The target is a bacterial phage integrase, or possibly a single domain of one.

Target sequence: MTPLRQRMLEDMGIRNFAENTQLSYVQQVSAFARYFDRSPEELGPEQVRVYQSHLVQTKKLAPSSVGTATAALRFLYRVTLKRDWR

The site lies near its N-terminus, along one helix, the following loop and the start of the next helix. The binder is a nanobody, numbered sequentially rather than by an antibody scheme.

Starting sequence: QVQLQESGGGLVQAGGSLRLSCTTSGFTSSIYIISWFRQAPGEEREFVGAIANRYGVTDYADSVKGRFTISRDNAKNTFYLQMNSLKTEDTAVYYCAKLRLRGSRDSEDDYDYWGQGTQVTVSS

Structure prediction before any mutation:
């Protein structure tokens, strides 16, 4: 398990996230990283926008599924990585 | 093998302070959550607070927020519960416990290791 994933799990655990939510968020961040073949630490707001567009337009995911991915990425960047964008 | 040991309990007057220690050993990773629980006679175990080991982020039950502080000593694998402005209602056996990876903070079944407990008695 990567140090970043462990940081994110720790942040979710202290905030009393349910186990299935923690698992879902880790899976969403992992899929984002695989899409760009890069650590999320190297990615930023533009890559999140590109990825969201991909989920909607190419994979045609339902709004709730895109919402889950968006929430996971927002948590990662704002809480775990402590980056204050949008 | 993972072990947790509480110490520092005792008798204290209401309004007083006490610091508990939770010494840990046998951990293979520094990325865990340590929580404090307490149990008064005839009652269920009650969550008191937690600390995320690596970055020191804390959270507390409403009943102790502002009075109790959890911290750690990086050099000694020891976590502290500083209890200030103690009330007779804080009388309990205090436990530290390690939350398993992905566990829910409020679920006792998600804690894979528990200490033996230390008694805190607050007299009026």
């Amino acid at each position: 398990m990567t140090p970043l994933r462990q940081r994110m799990l720790e942040d979710m655990g202290i905030r009393n996230f349910a186990e299935n939510t923690q698992l879902s968020y880790v899976q969403q961040v992992s899929a984002f990283a695989r899409y760009f073949d890069r650590s999320p630490e190297e990615l930023g707001p533009e890559q999140v926008r590109v990825y969201q567009s991909h989920l909607v337009q190419t994979k045609k995911l339902a709004p709730s599924s895109v919402g889950t991915a968006t929430a996971a990425l927002r948590f990662l960047y704002r809480v775990t990585l402590k980056r204050d964008w949008r | 093998q993972v072990q947790l040991q509480e110490s520092g309990g005792g008798l204290v007057q209401a309004g007083g302070s006490l610091r508990l220690s939770c010494t840990t050993s046998g951990f293979t990773s520094s990325i865990y959550i340590i929580s404090w629980f307490r149990q008064a006679p005839g009652e269920e175990r009650e969550f008191v607070g937690a600390i995320a080991n690596r970055y020191g982020v804390t959270d507390y039950a409403d009943s102790v927020k502002g009075r109790f502080t959890i911290s750690r000593d990086n050099a000694k694998n020891t976590f502290y519960l500083q209890m200030n402005s103690l009330k007779t209602e804080d009388t309990a056996v205090y436990y530290c416990a390690k939350l398993r990876l992905r566990g829910s903070r409020d679920s006792e079944d998600d804690y894979d290791y528990w200490g033996q407990g230390t008694q805190v008695t607050v007299s009026s």

All structures and binding effects here are computed, not measured. Each round makes one mutation in the reference, the best binder so far.

## Round 1: Ala52

Q: Will Ala52 to Asn, in CDR2, let the binder engage the target more strongly?

A: No, less strongly, by prediction. Neither design has a reliable placement on the target, so contacts cannot explain why.

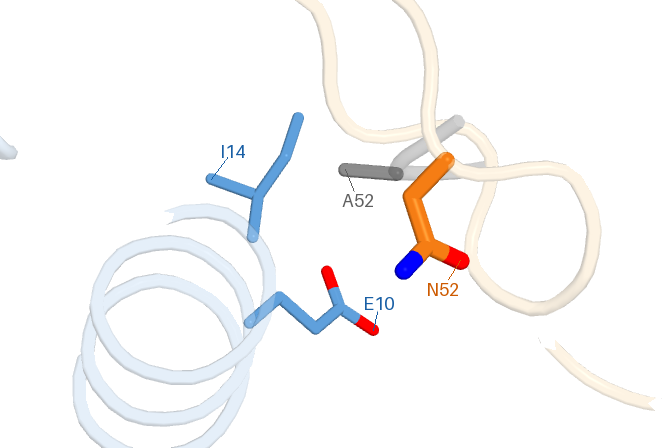
Ala52 (gray) to Asn (orange), with target Glu10 and Ile14 in blue. Here and below, any dashes link polar atoms that lie close in one sampled model; some don't hold up in repeat predictions, and the text doesn't count them.

## Round 2: Asp106

Q: Would the CDR3 variant Asp106 to Leu bind the target better or worse than the reference?

A: Worse than the reference, as modelled. A charged side chain becomes hydrophobic, but its partners are uncertain in both designs.

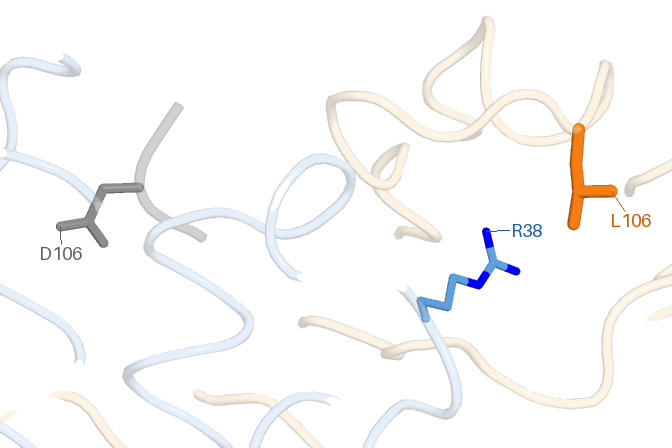
Asp106 to Leu, with target Arg38, the old binder overlaid on the new pose.

## Round 3: Arg105

Q: Briefly: Arg105 to Leu, in CDR3, and binding?

A: It is predicted to impair it. Leucine gives up arginine's charge and hydrogen-bond donors, though neither complex is certain enough to show what that costs.

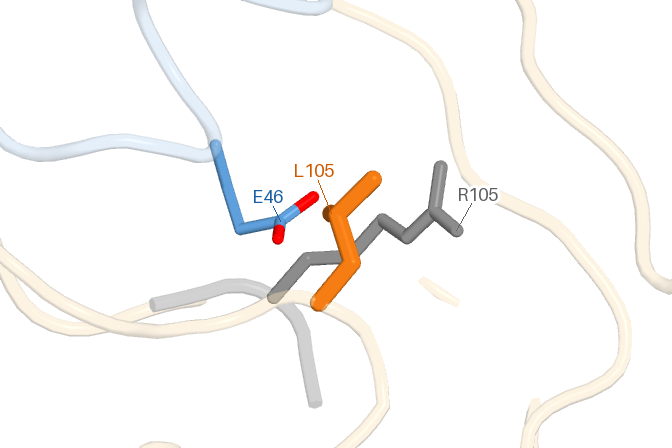
Arg105 to Leu, with target Glu46, the old binder overlaid on the new pose.

## Round 4: Arg102

Q: Quick check on Arg102 to Thr, in CDR3: gain, loss, or wash?

A: A predicted wash. The shorter, neutral, branched side chain leaves the binder's placement unresolved, and the mutation is not kept.

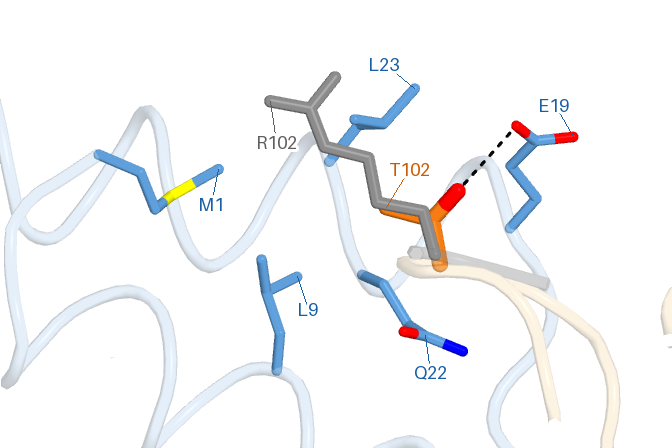
Arg102 to Thr, with target Met1, Leu9, Glu19, Gln22 and Leu23.

## Round 5: Arg100

Q: Will Arg100 to Asn, in CDR3, strengthen the binder's hold?

A: No, the computed hold is weaker. The loop loses a positive charge, but no dependable structure ties that to a contact.

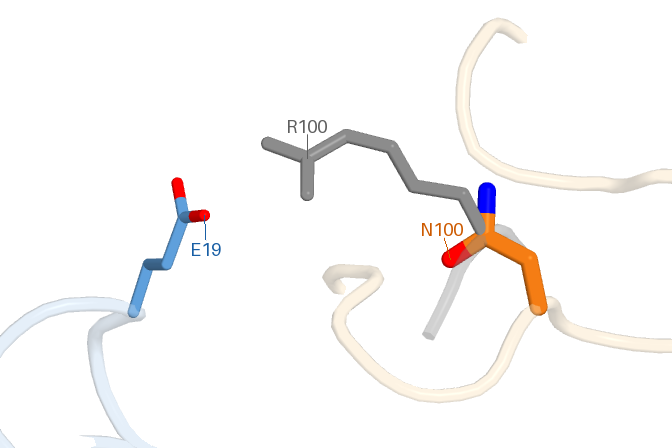
Arg100 to Asn, with target Glu19.

## Round 6: Arg100

Q: Would the Arg100 to Gly variant bind better or worse than the reference?

A: Worse, by prediction, again with no settled pose. Both replacements fall short, which suggests that arginine's length or charge is useful here.

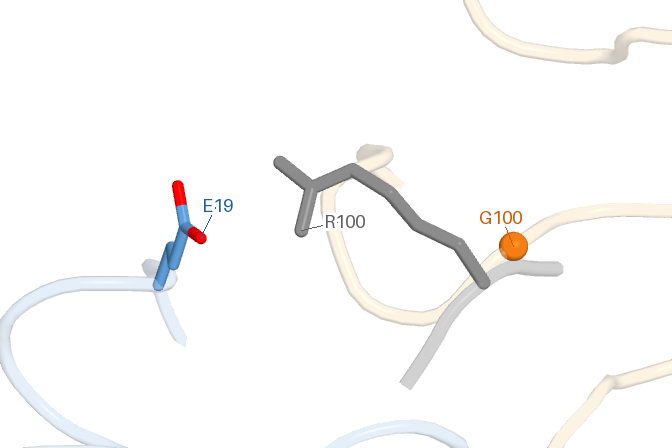
Arg100 to Gly, with target Glu19.

## Round 7: Arg105

Q: Briefly, what does Arg105 to Tyr do to binding?

A: It impairs modelled binding. An aromatic ring, like leucine, fails to replace arginine, for reasons the uncertain poses cannot show. The starting design is still the reference.

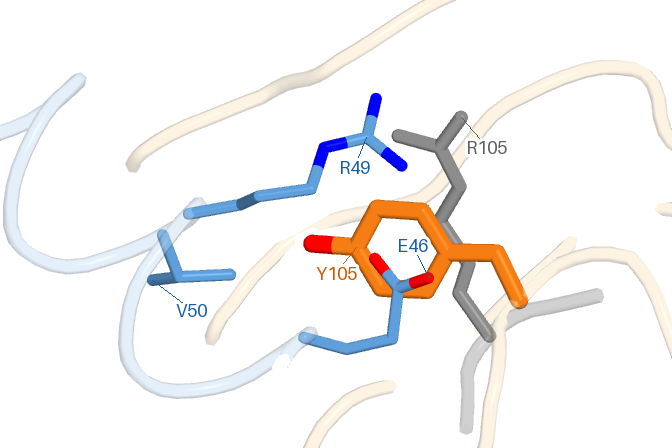
Arg105 to Tyr, with target Glu46, Arg49 and Val50, the old binder overlaid on the new pose.

## Round 8: Arg102

Q: Arg102 to Gly: gain, loss, or wash?

A: A large predicted gain, and this variant becomes the reference. The binder now takes a well-defined position, with the Gly102 backbone hydrogen-bonded to target Gln22. Threonine also removes the charge without helping, so the likely benefit is glycine's tiny size or backbone freedom, letting CDR3 lie close to the target.

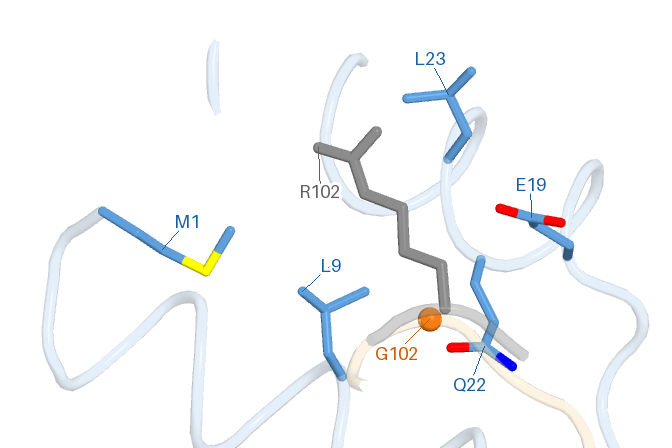
Arg102 to Gly, with target Met1, Leu9, Glu19, Gln22 and Leu23.

## Round 9: Arg105

Q: With Gly102 in place, will Arg105 to Leu let the binder engage more strongly?

A: No, far less strongly, as computed. Arg105 rests against target Ile14 and Asn16 and hydrogen-bonds to the Ile14 backbone, while its own backbone bonds to target Gly13 and Asn16. With leucine, the pose becomes uncertain again. Arginine probably anchors CDR3 at the helix end by combining a long stem for packing with a polar tip.

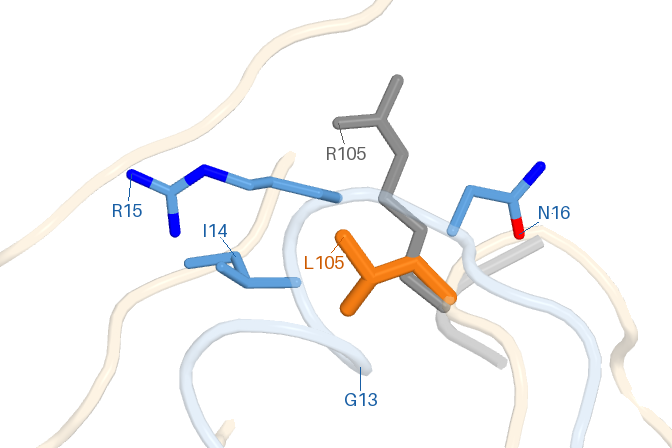
Arg105 to Leu, overlaid on the earlier pose, with target Gly13, Ile14, Arg15 and Asn16.

## Round 10: Leu101

Q: With Leu101 to Val in CDR3, would the nanobody bind the target better or worse than the reference?

A: Worse than the reference, by prediction. Leucine packs against target Met1 and Leu9, whereas valine keeps only Met1. Both are hydrophobic, so reach seems to be what matters.

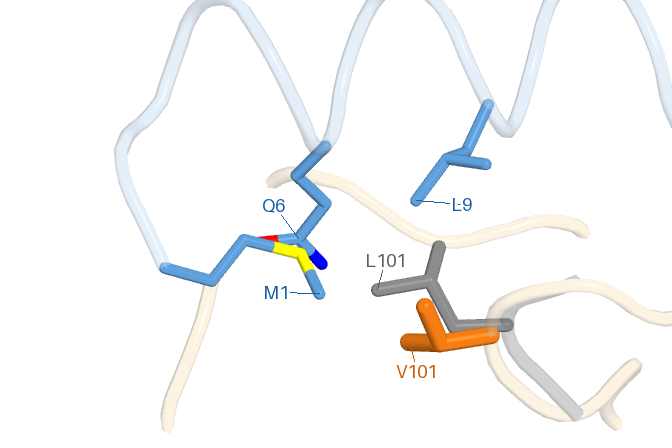
Leu101 to Val, with target Met1, Gln6 and Leu9.

## Round 11: Tyr55

Q: Briefly: Tyr55 to Val, in CDR2, and binding?

A: It improves predicted binding, and Val55 joins Gly102 in the reference. Tyrosine lies against target Arg7 and hydrogen-bonds to it, while valine only grazes target Glu10 and Asp11. Nearby, however, binder Ala52 gains packing with target Ile14, and binder Arg54 with target Arg7, despite their like charges. Binder Ala50, Leu99 and Leu101 lose contact with target Ile14, Gly13 and Met1, respectively. The smaller residue may let the rest of CDR2 seat better, outweighing those losses.

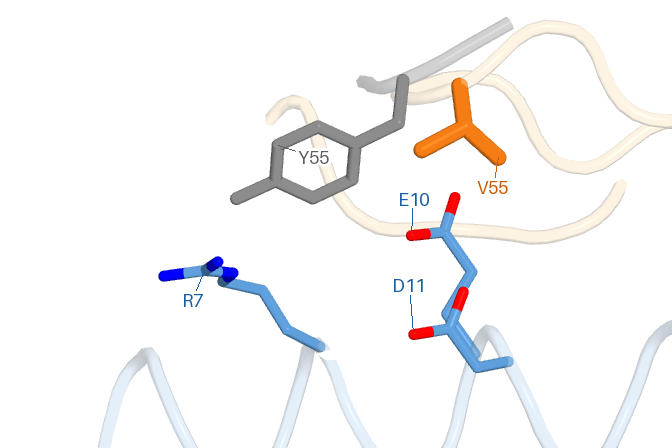
Tyr55 to Val, with target Arg7, Glu10 and Asp11.

## Round 12: Ile31

Q: Quick check on Ile31 to Ala, in CDR1: gain, loss, or wash?

A: A computed wash, so Ile31 stays. Isoleucine touches target Gln6, Arg7 and Glu10, and alanine gives up only Arg7. A new hydrogen bond from binder Ser29 to target Gln6 may compensate.

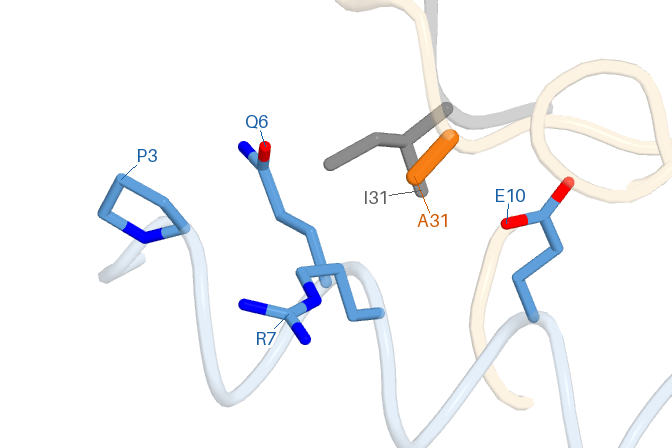
Ile31 to Ala, with target Pro3, Gln6, Arg7 and Glu10.

## Round 13: Gly103

Q: Will Gly103 to Tyr, in CDR3, let the binder engage more strongly?

A: No, about as strongly, as modelled, and Gly103 stays. Both residues hydrogen-bond to target Gln22 through their backbone, which may explain the tolerance. Tyrosine adds packing against target Glu19 without evident benefit.

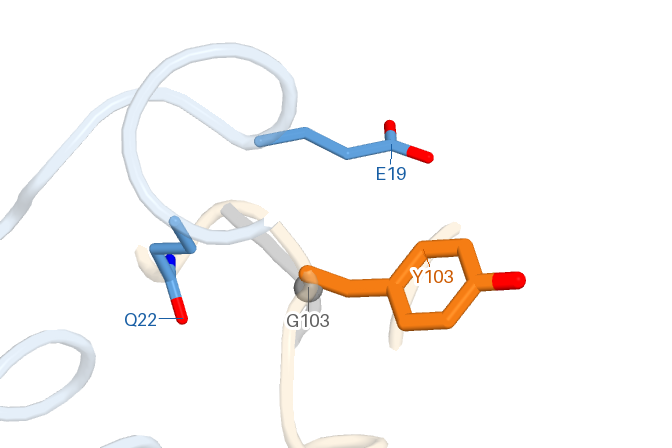
Gly103 to Tyr, with target Glu19 and Gln22.

## Round 14: Arg54

Q: Would the Arg54 to Lys variant, mutated in CDR2, bind the target better or worse than the reference?

A: Far worse than the reference, by prediction. Arg54 forms salt bridges with target Glu10 and Asp11, bonds to Glu10 through its backbone and lies against target Arg7. Lysine merely brushes Glu10. Binder Leu101 also trades target Gln6 and Glu10 for Met1, and a new backbone hydrogen bond from binder Tyr32 to Glu10 does not make up the difference. Charge alone appears insufficient: arginine's broad, flat tip can span neighboring acids more readily than lysine's amine.

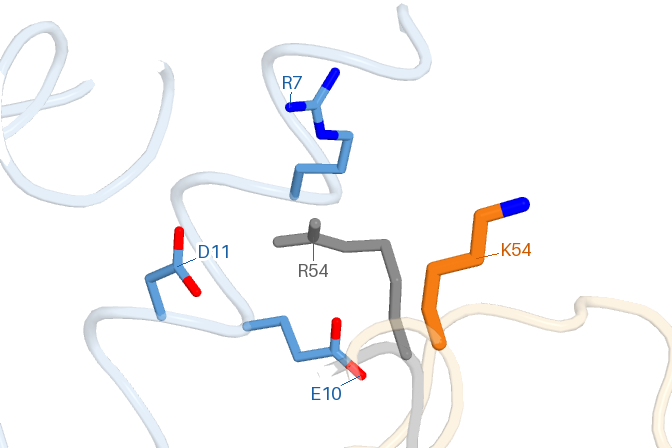
Arg54 to Lys, with target Arg7, Glu10 and Asp11.

## Round 15: Asp110

Q: Briefly, what does Asp110 to His, in CDR3, do to binding?

A: It has essentially no predicted effect, so Asp110 stays. Aspartate sits near target Glu19, another negative charge. Histidine packs against that residue instead, and binder Ser104 gains a hydrogen bond to the Glu19 backbone. These favorable-looking contacts do not explain the flat result.

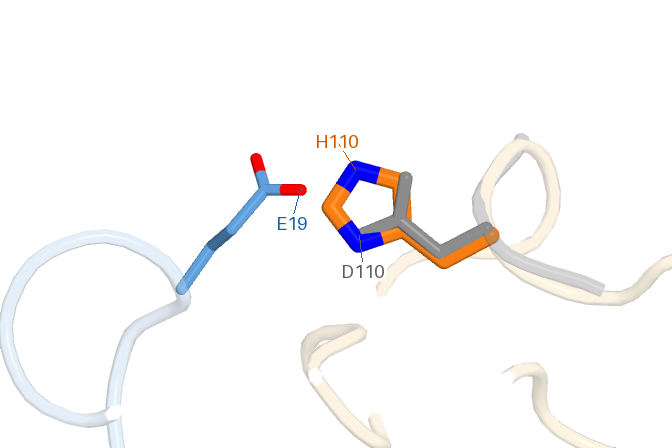
Asp110 to His, with target Glu19.

## Round 16: Gly102

Q: Gly102 to Gln: gain, loss, or wash?

A: A large computed loss. In the current reference, Gly102 only skims target Leu9, Glu19 and Gln22. Glutamine packs against Leu9, but binder Leu101 loses target Gln6 and Glu10. As arginine and threonine also fare poorly here, a side chain probably crowds the loop or restricts its shape.

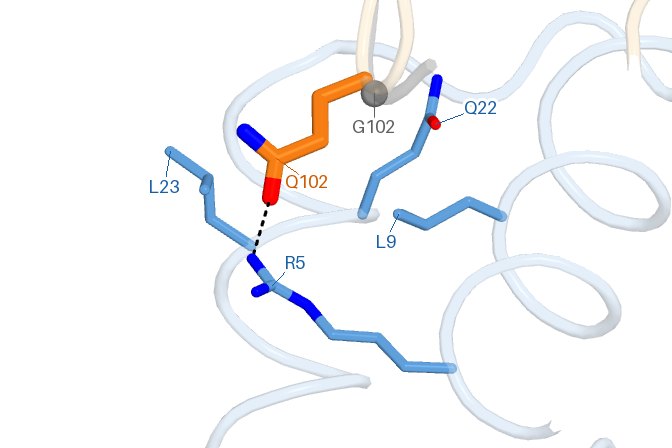
Gly102 to Gln, with target Arg5, Leu9, Gln22 and Leu23.

## Round 17: Ala52

Q: Will Ala52 to Asp let the binder engage the target more strongly?

A: No, far less strongly, by prediction. Alanine nestles against target Glu10 and Ile14, whereas aspartate loses that packing and brings a negative charge near target Asp11. Binder Asn53 and Arg54 lose their backbone hydrogen bonds to Glu10, and binder Ile33 leaves target Gly13. New contacts from binder Ile31, Ala50 and Leu99 do not compensate. Repulsion likely contributes, but neutral asparagine also does worse in round 1, so size or polarity may matter too.

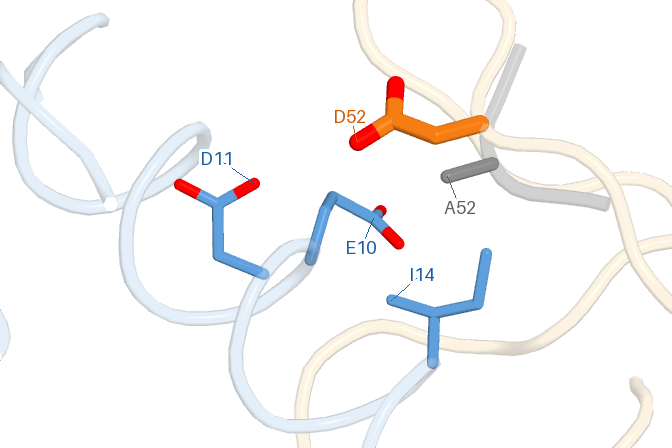
Ala52 to Asp, with target Glu10, Asp11 and Ile14.

## What the target wants

The best design is the round 11 variant, carrying Arg102 to Gly and Tyr55 to Val. It is predicted to bind far better than the start, through a confidently modelled interface.

Final sequence: QVQLQESGGGLVQAGGSLRLSCTTSGFTSSIYIISWFRQAPGEEREFVGAIANRVGVTDYADSVKGRFTISRDNAKNTFYLQMNSLKTEDTAVYYCAKLRLGGSRDSEDDYDYWGQGTQVTVSS

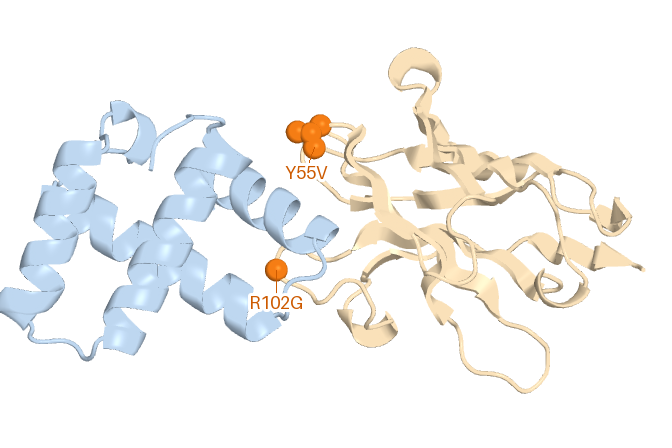
The final complex, with the target pale blue, the binder pale orange and the side chains that differ from the start as orange spheres.

Along the target's first helix, the predictions favor arginine at binder position 54 to pair with target Glu10 and Asp11, small nonpolar alanine at 52, and valine over tyrosine at 55. Binder Ile33, Ala52 and Val57 cover target Ile14, though positions 33 and 57 are untested.

In CDR3, they favor leucine at 101 to reach target Leu9, glycine at 102, and arginine at 105 against target Ile14 and Asn16. The backbone at binder position 103 bonds to target Gln22. Binder positions 31, 103 and 110 each tolerate the one replacement tried.

The predictions disfavor adding a side chain at binder position 102, shortening 101, putting a larger polar or acidic residue at 52, and replacing the arginines at 54 or 105. Arg100 also seems worth keeping, although it is tested only in the starting design.